Designing a minibinder against an archaeal CopG domain protein

The target is a ribbon-helix-helix CopG domain-containing protein from Archaea.

Target sequence: MSERLSIVVPKDLNKEIEDLQKILKMDKSTLIRYLLSKSIEEIRIETAINEYRNEKVSFGKASEIAGVNLWRFIDICHQNNIPLKFSKDDAQVGIDFVEKFDFDEYETLMKKKLKNVD

Starting binder: SKLAGKASKILLALIVKIKDDPSADFEEVSKLIDSVLEGDDDDIPDEVVKEFLAENPGELKNILLEVFKSPKEEEMTSKEAKKLILKKLKKVMQ

This is the structural model for those sequences.
Amino acid sequence: MSERLSIVVPKDLNKEIEDLQKILKMDKSTLIRYLLSKSIEEIRIETAINEYRNEKVSFGKASEIAGVNLWRFIDICHQNNIPLKFSKDDAQVGIDFVEKFDFDEYETLMKKKLKNVD
Amino acid sequence: SKLAGKASKILLALIVKIKDDPSADFEEVSKLIDSVLEGDDDDIPDEVVKEFLAENPGELKNILLEVFKSPKEEEMTSKEAKKLILKKLKKVMQ
């Protein structure tokens, strides 16, 4: 299902759109949808970085705001020089988790799922 | 190798997830692994990576512990953690 949008654009902006149409060999409607999608993606990532940087959200929540998986968001942060730091306090929490997490039980469960995948 | 590279991404993602949510259960860990595999488009089948992880739980546990124990007086960055993980994984694969 699609929705209709109507906007008025300045003459200078419309000229830039038409110049890009010639460069990219796209019709105007296709180009505008592409620009909107790309801009929304960029805004979500920028917002996520700012929310994380300002300590308003956890790293996991920031990746959800950005609309990308955790690994991809780690990569984005590296590219933008946003350090993900592991302190001594993080170390104890992580050690406790790893020692309590039953890796042998998890392995057994995962092997079961691998054999049952169609 | 490509297998070591993909496994290192999963282990780094796990470290970040554990730091962010230390109450994660088996389902959340499984979802995280699946999301990393889906987002990384290479020629290695997901099953090969999952089998490697499933066959090496003791070694993977030790790698995670080493990363968490590394920041004694100074913070460790995720880039430094990734390098350590990759180095250790290459030794496991010898």

All structures and binding effects described here are computed predictions, not laboratory measurements.

1. The starting binder is our first template, the running best against which each mutant is compared. V16A shortens a helix 1 valine that rests against target F59, L70, I74 and F86. In the prediction, this seems to hurt binding severely. The mutant cannot be placed reliably on the target, probably because alanine is too small to fill this hydrophobic patch. V16 stays.

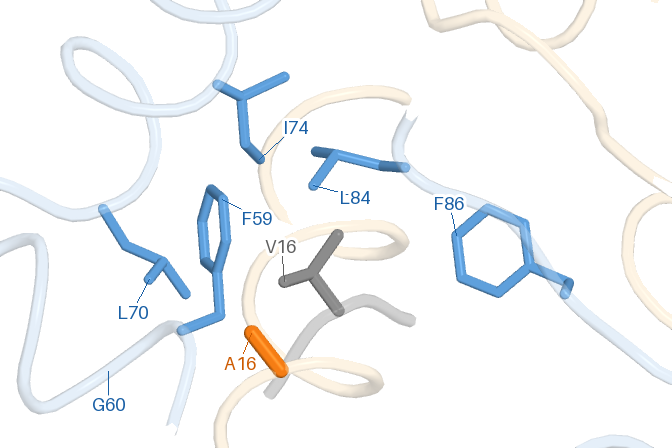
V16A laid onto the template's pose, with the old side chain gray, the new one orange, and target residues including F59, L70, I74 and F86 blue. In every panel, a dashed line is a polar contact in that particular model; the description keeps to bonds found in a majority of the models.

2. G39D puts an acid on a binder loop, where glycine only grazes target N69. Put simply, the binder is predicted to stick more tightly. The aspartate forms a salt bridge with target R72, a charge pairing that plausibly explains the gain. This mutant becomes the template.

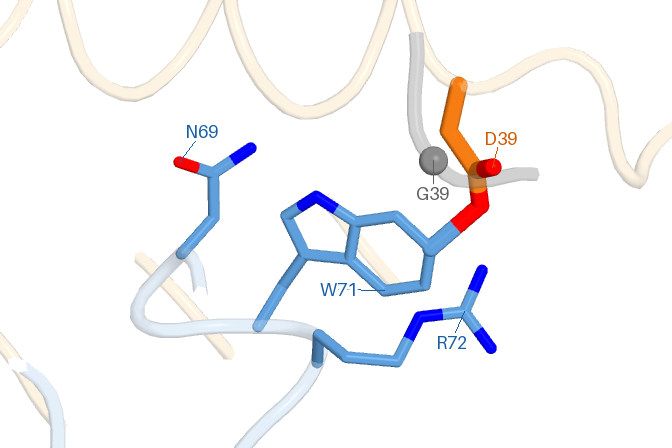
G39D beside target N69, W71 and R72.

3. D20N removes the charge from a helix 1 aspartate that hydrogen-bonds to the backbone of target F59 and G60 and leans on F59. Given this mutation, the binder is expected to bind far worse. Asparagine merely brushes target S58, F59 and G60. Although similar in size, an amide is presumably a poorer partner for backbone NH groups than a carboxylate. We keep D20.

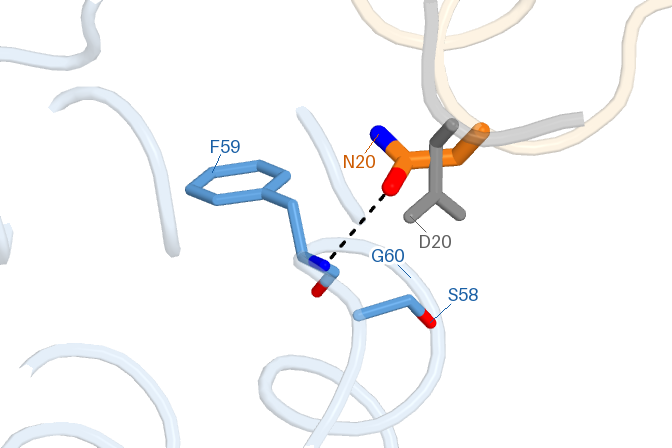
D20N with target S58, F59 and G60.

4. L53M changes a helix 3 leucine that has no lasting contact with the target. It is expected to improve binding. Methionine settles against target Y106, suggesting that its longer, flexible chain reaches a ring that branched leucine cannot. L53M joins the template.

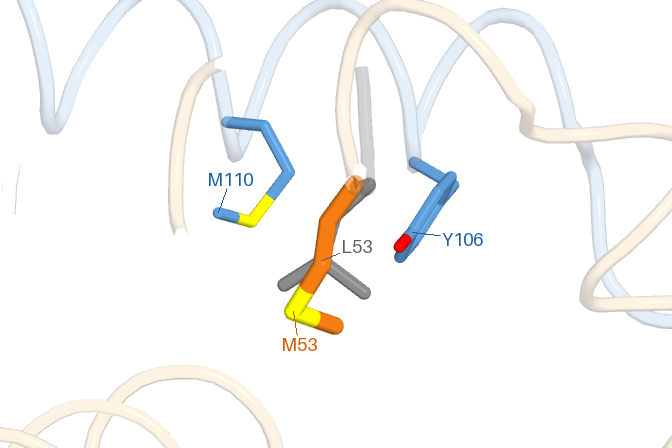
L53M near target Y106 and M110.

5. I15F enlarges a helix 1 residue touching target F86, while F68K replaces a helix 4 ring lying on target A91, G94 and V98. The pair seems to hurt predicted binding badly. Binder F15 meets target F86 and A91, and binder K68 contacts target I95 and hydrogen-bonds to Q92. Other contacts shift, and binder D41 loses its salt bridge to target R72. Trading a ring for a charge on a nonpolar surface is a likely cost, but neither mutation is tested alone. Both are dropped.

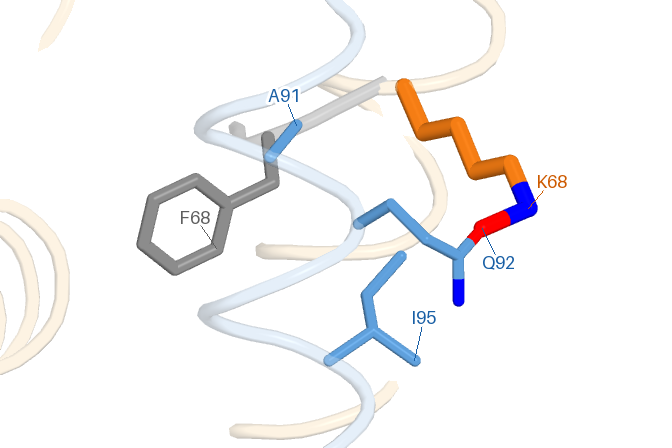
F68K with target A91, Q92 and I95, the old binder laid onto the new pose.

6. S35A removes the hydroxyl from a helix 2 serine whose backbone hydrogen-bonds to target N69. In short, the modelled binder holds on much less tightly. No dependable pose emerges. The contacts do not explain this, since alanine has the same backbone groups. The template retains S35.

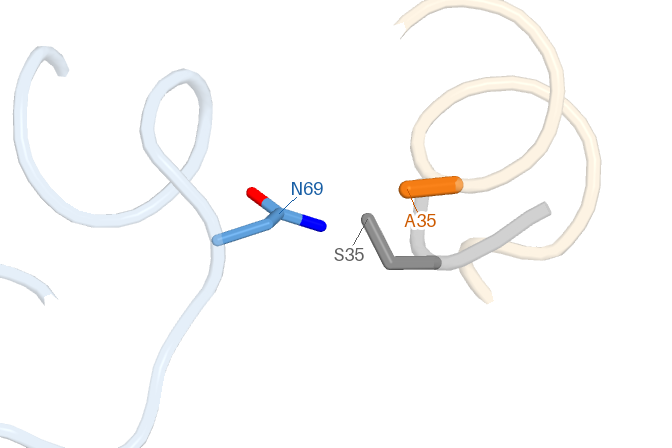
S35A next to target N69.

7. K50L replaces a helix 3 lysine lying against target M110 and L114, and P71T replaces a helix 4 proline touching target F86 and S87. With both mutations, the binder is predicted to bind better. Binder L50 contacts target K113 and L114, while binder T71 contacts target F86 and A91. Elsewhere, binder I33 gains target M110, and binder E75 leaves target K85 and F86. Removing a positive charge near target K113 may help, as may relieving a helix of proline, but we cannot divide the credit. Both enter the template.

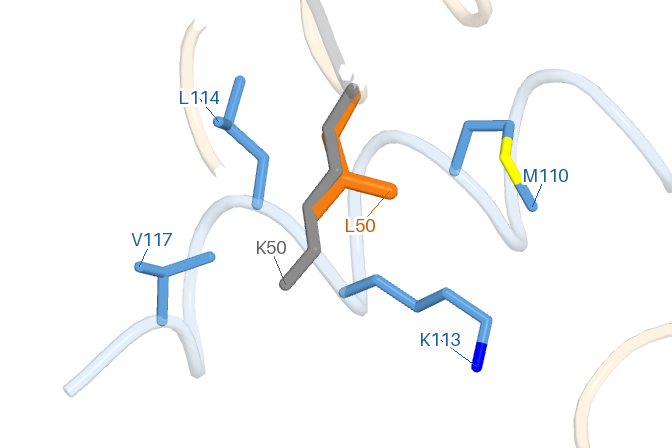
K50L among target M110, K113, L114 and V117.

8. L50S puts a small polar residue in place of the leucine that now touches target K113 and L114. It is expected to leave binding about as it is. Serine only skims target M110 and L114, while contacts along binder helix 2 rearrange. Leucine's bulk therefore appears dispensable, and the previous gain may owe more to losing lysine or to P71T. The template keeps L50.

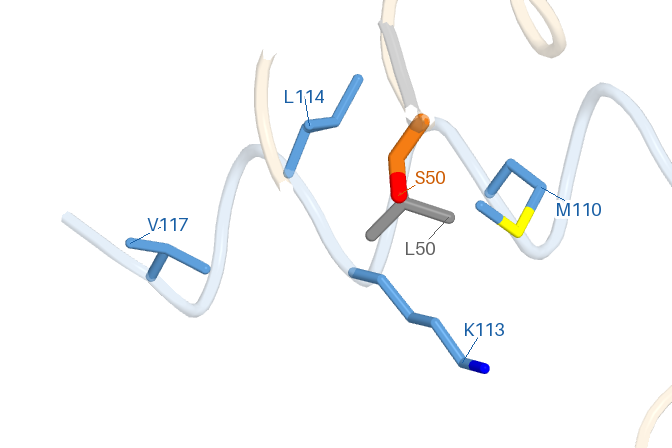
L50S among target M110, K113, L114 and V117.

9. A81I enlarges a helix 5 alanine that touches target F86. This seems to matter little for computed binding. Isoleucine meets the same ring and finds no new partner, so its extra carbons apparently add little. It is not carried forward.

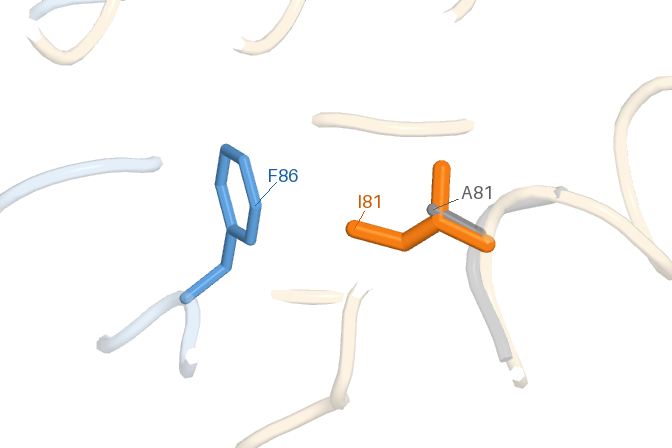
A81I beside target F86.

10. S30D changes a helix 2 serine that touches target L109 and hydrogen-bonds to K113, and E51K reverses a helix 3 charge resting on target L114. Simply put, the predicted grip is much as before. Binder D30 keeps target L109 and forms a salt bridge with K113, while binder K51 still touches target L114. The bridge replaces existing hydrogen bonding, which may be an even trade. Neither mutation is kept.

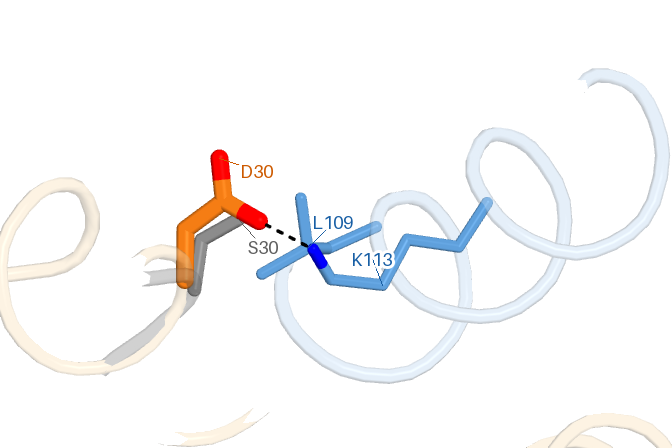
S30D with target L109 and K113.

11. E47K reverses the charge of a helix 3 glutamate lying against target V117. Given this mutation, the binder is predicted to bind about as well. Lysine keeps the contact, which probably depends on the carbon stretch both side chains share rather than on charge. The template is unchanged.

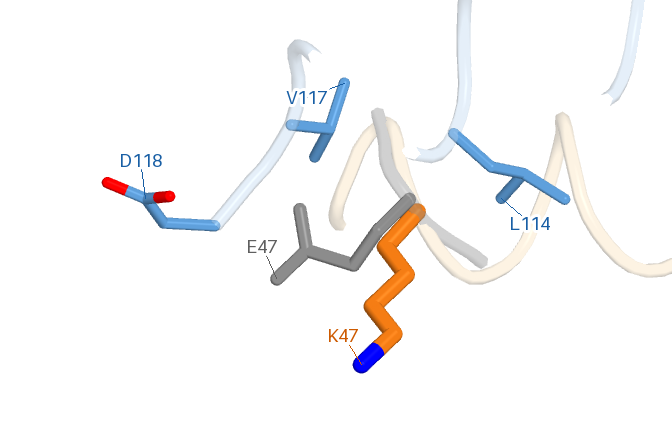
E47K near target L114, V117 and D118.

12. F26I replaces a helix 2 ring touching target F101, D102, E105 and Y106, and S30D again replaces the serine beside target L109 and K113. The pair is expected to leave binding essentially unchanged. Binder I26 exchanges target D102 for L109, and the aspartate again pairs with target K113. An aromatic ring seems unnecessary at binder position 26. Neither mutation is adopted.

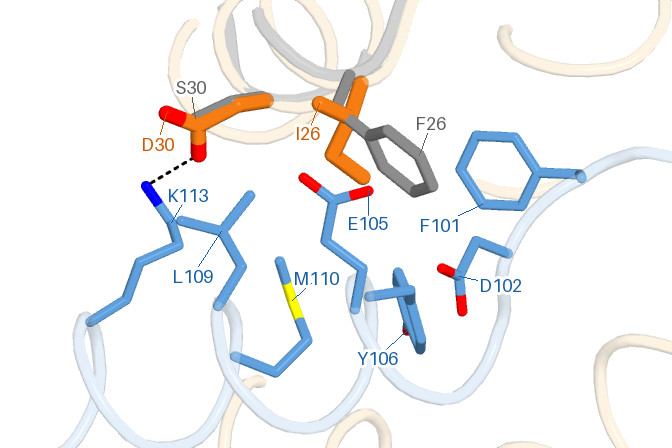
F26I and S30D with target residues including F101, E105, Y106, L109 and K113.

13. F26R puts a charged side chain in place of that same ring on target F101, D102, E105 and Y106. In the model, this seems not to matter for binding. Arginine retains only target E105, so the ring's broad contact apparently contributes little, or the nearby acid compensates. F26 remains.

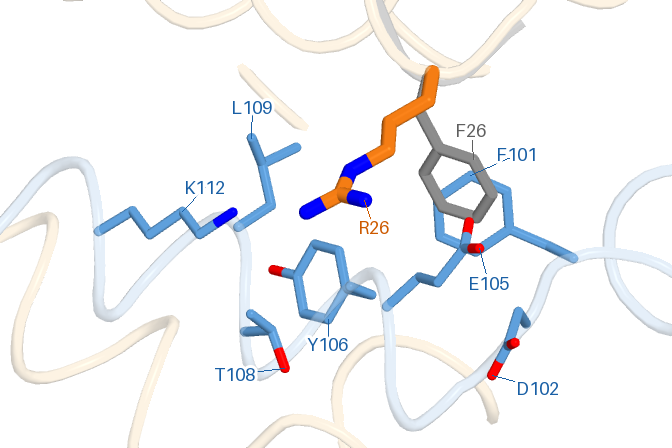
F26R with target residues including F101, D102, E105 and Y106.

14. A24T enlarges a binder loop alanine that scarcely reaches target F97. In plain terms, the binder is predicted to stick about as before. Threonine now rests on F97, but binder S30 loses contacts with target L109 and K113, among other shifts. Gains and losses may cancel, and the template stands.

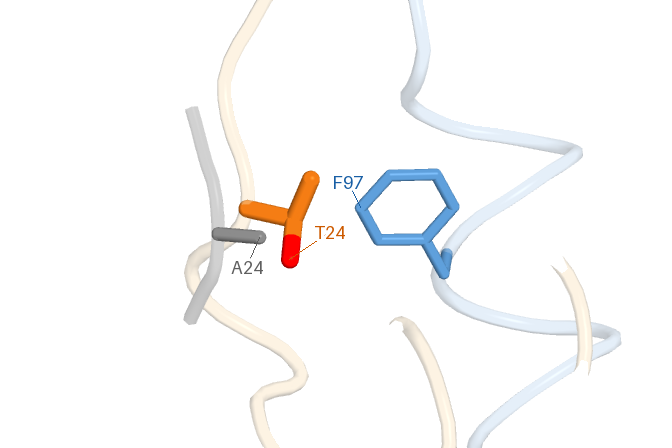
A24T beside target F97.

15. K61I replaces a helix 4 lysine lying across target V98 and F103. With isoleucine here, the binder is expected to bind far worse. The prediction yields no trustworthy arrangement of the complex, so the cause is uncertain. A short, branched side chain may fit poorly where lysine's long, flexible one lies, even among hydrophobic neighbours. We keep K61.

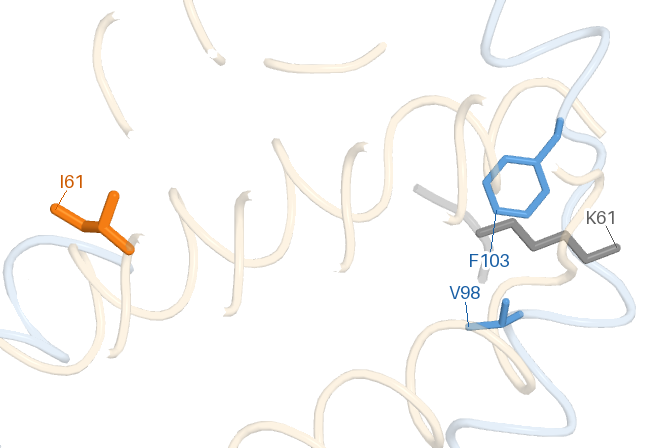
K61I laid onto the template's pose, with target V98 and F103.

16. V16Y enlarges the helix 1 valine nestled among target F59, L70, I74, L84 and F86, while K82N changes a helix 5 lysine with no persistent target contact. Together they are expected to weaken binding. Tyrosine keeps only target F59, asparagine finds no stable partner, and binder helix 2 loses contacts. K82N cannot be ruled out, but alongside V16A this suggests a pocket that alanine underfills and tyrosine overfills. Both mutations are discarded.

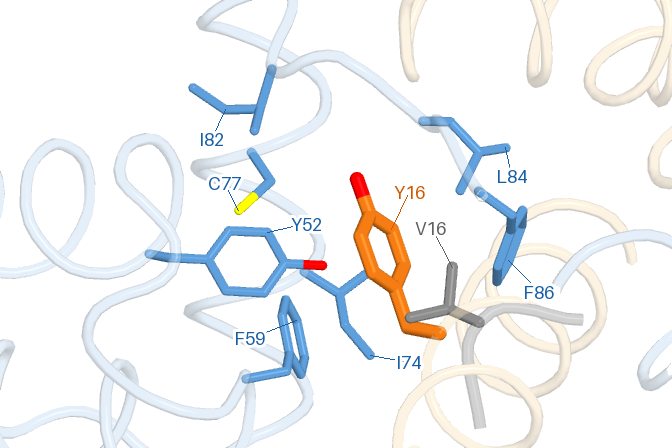
V16Y with target residues including F59, I74, L84 and F86.

17. D20W puts a large ring in place of the helix 1 aspartate bonded to the backbone of target F59 and G60. This seems to hurt modelled binding. Tryptophan lies against target G60 without the hydrogen bonds. As with D20N, the likely cost is losing the carboxylate, so D20 stays.

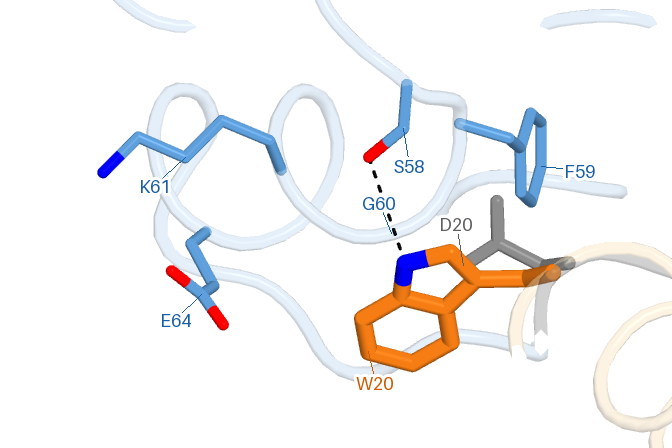
D20W near target S58, F59, G60, K61 and E64.

18. D39E lengthens the binder loop acid that hydrogen-bonds to target N69 and pairs with R72, and T77I changes another loop residue, which touches target P83. Put simply, the binder is predicted to stick much less tightly. Glutamate lies on target W71 and makes neither polar interaction. Isoleucine keeps target P83, but neighbouring binder S78 loses a hydrogen bond to the backbone of target L84. Either disruption could be responsible, and neither mutation is kept.

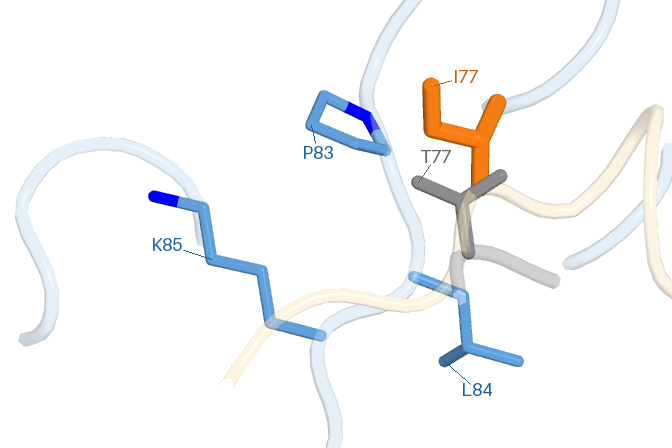
T77I beside target P83, L84 and K85.

The best design overall is mutant 7, which carries G39D, K50L, L53M and P71T and is predicted to bind far better than the start, with a confidently modelled interface.

Final binder: SKLAGKASKILLALIVKIKDDPSADFEEVSKLIDSVLEDDDDDIPDEVVLEFMAENPGELKNILLEVFKSTKEEEMTSKEAKKLILKKLKKVMQ

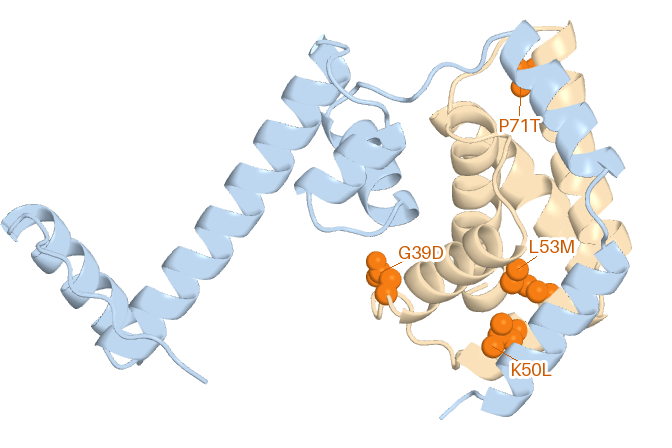
The final complex, with the target pale blue, the binder pale orange and the side chains that differ from the start as orange spheres.

What does this target want from a binder? The predictions favor hydrophobic side chains of well-matched size: valine at binder position 16 for the target pocket of F59, L70, I74, L84 and F86, and methionine at binder position 53 to reach target Y106 and M110. They also favor aspartates at binder position 20, facing the backbone of target F59 and G60, and at binder position 39, facing target N69 and R72. Binder L50 and T71 are favored as a pair, although serine serves about as well at 50.

The predictions argue against shrinking binder V16, replacing D20 with an amide or a bulky ring, or making S35 or K61 nonpolar. On the weaker evidence of paired mutations, they also discourage tyrosine at 16, glutamate at 39 and lysine in place of F68. Binder positions 24, 26, 30, 47, 51 and 81 tolerate the substitutions tried, but extra bulk or altered charge there brings no predicted gain.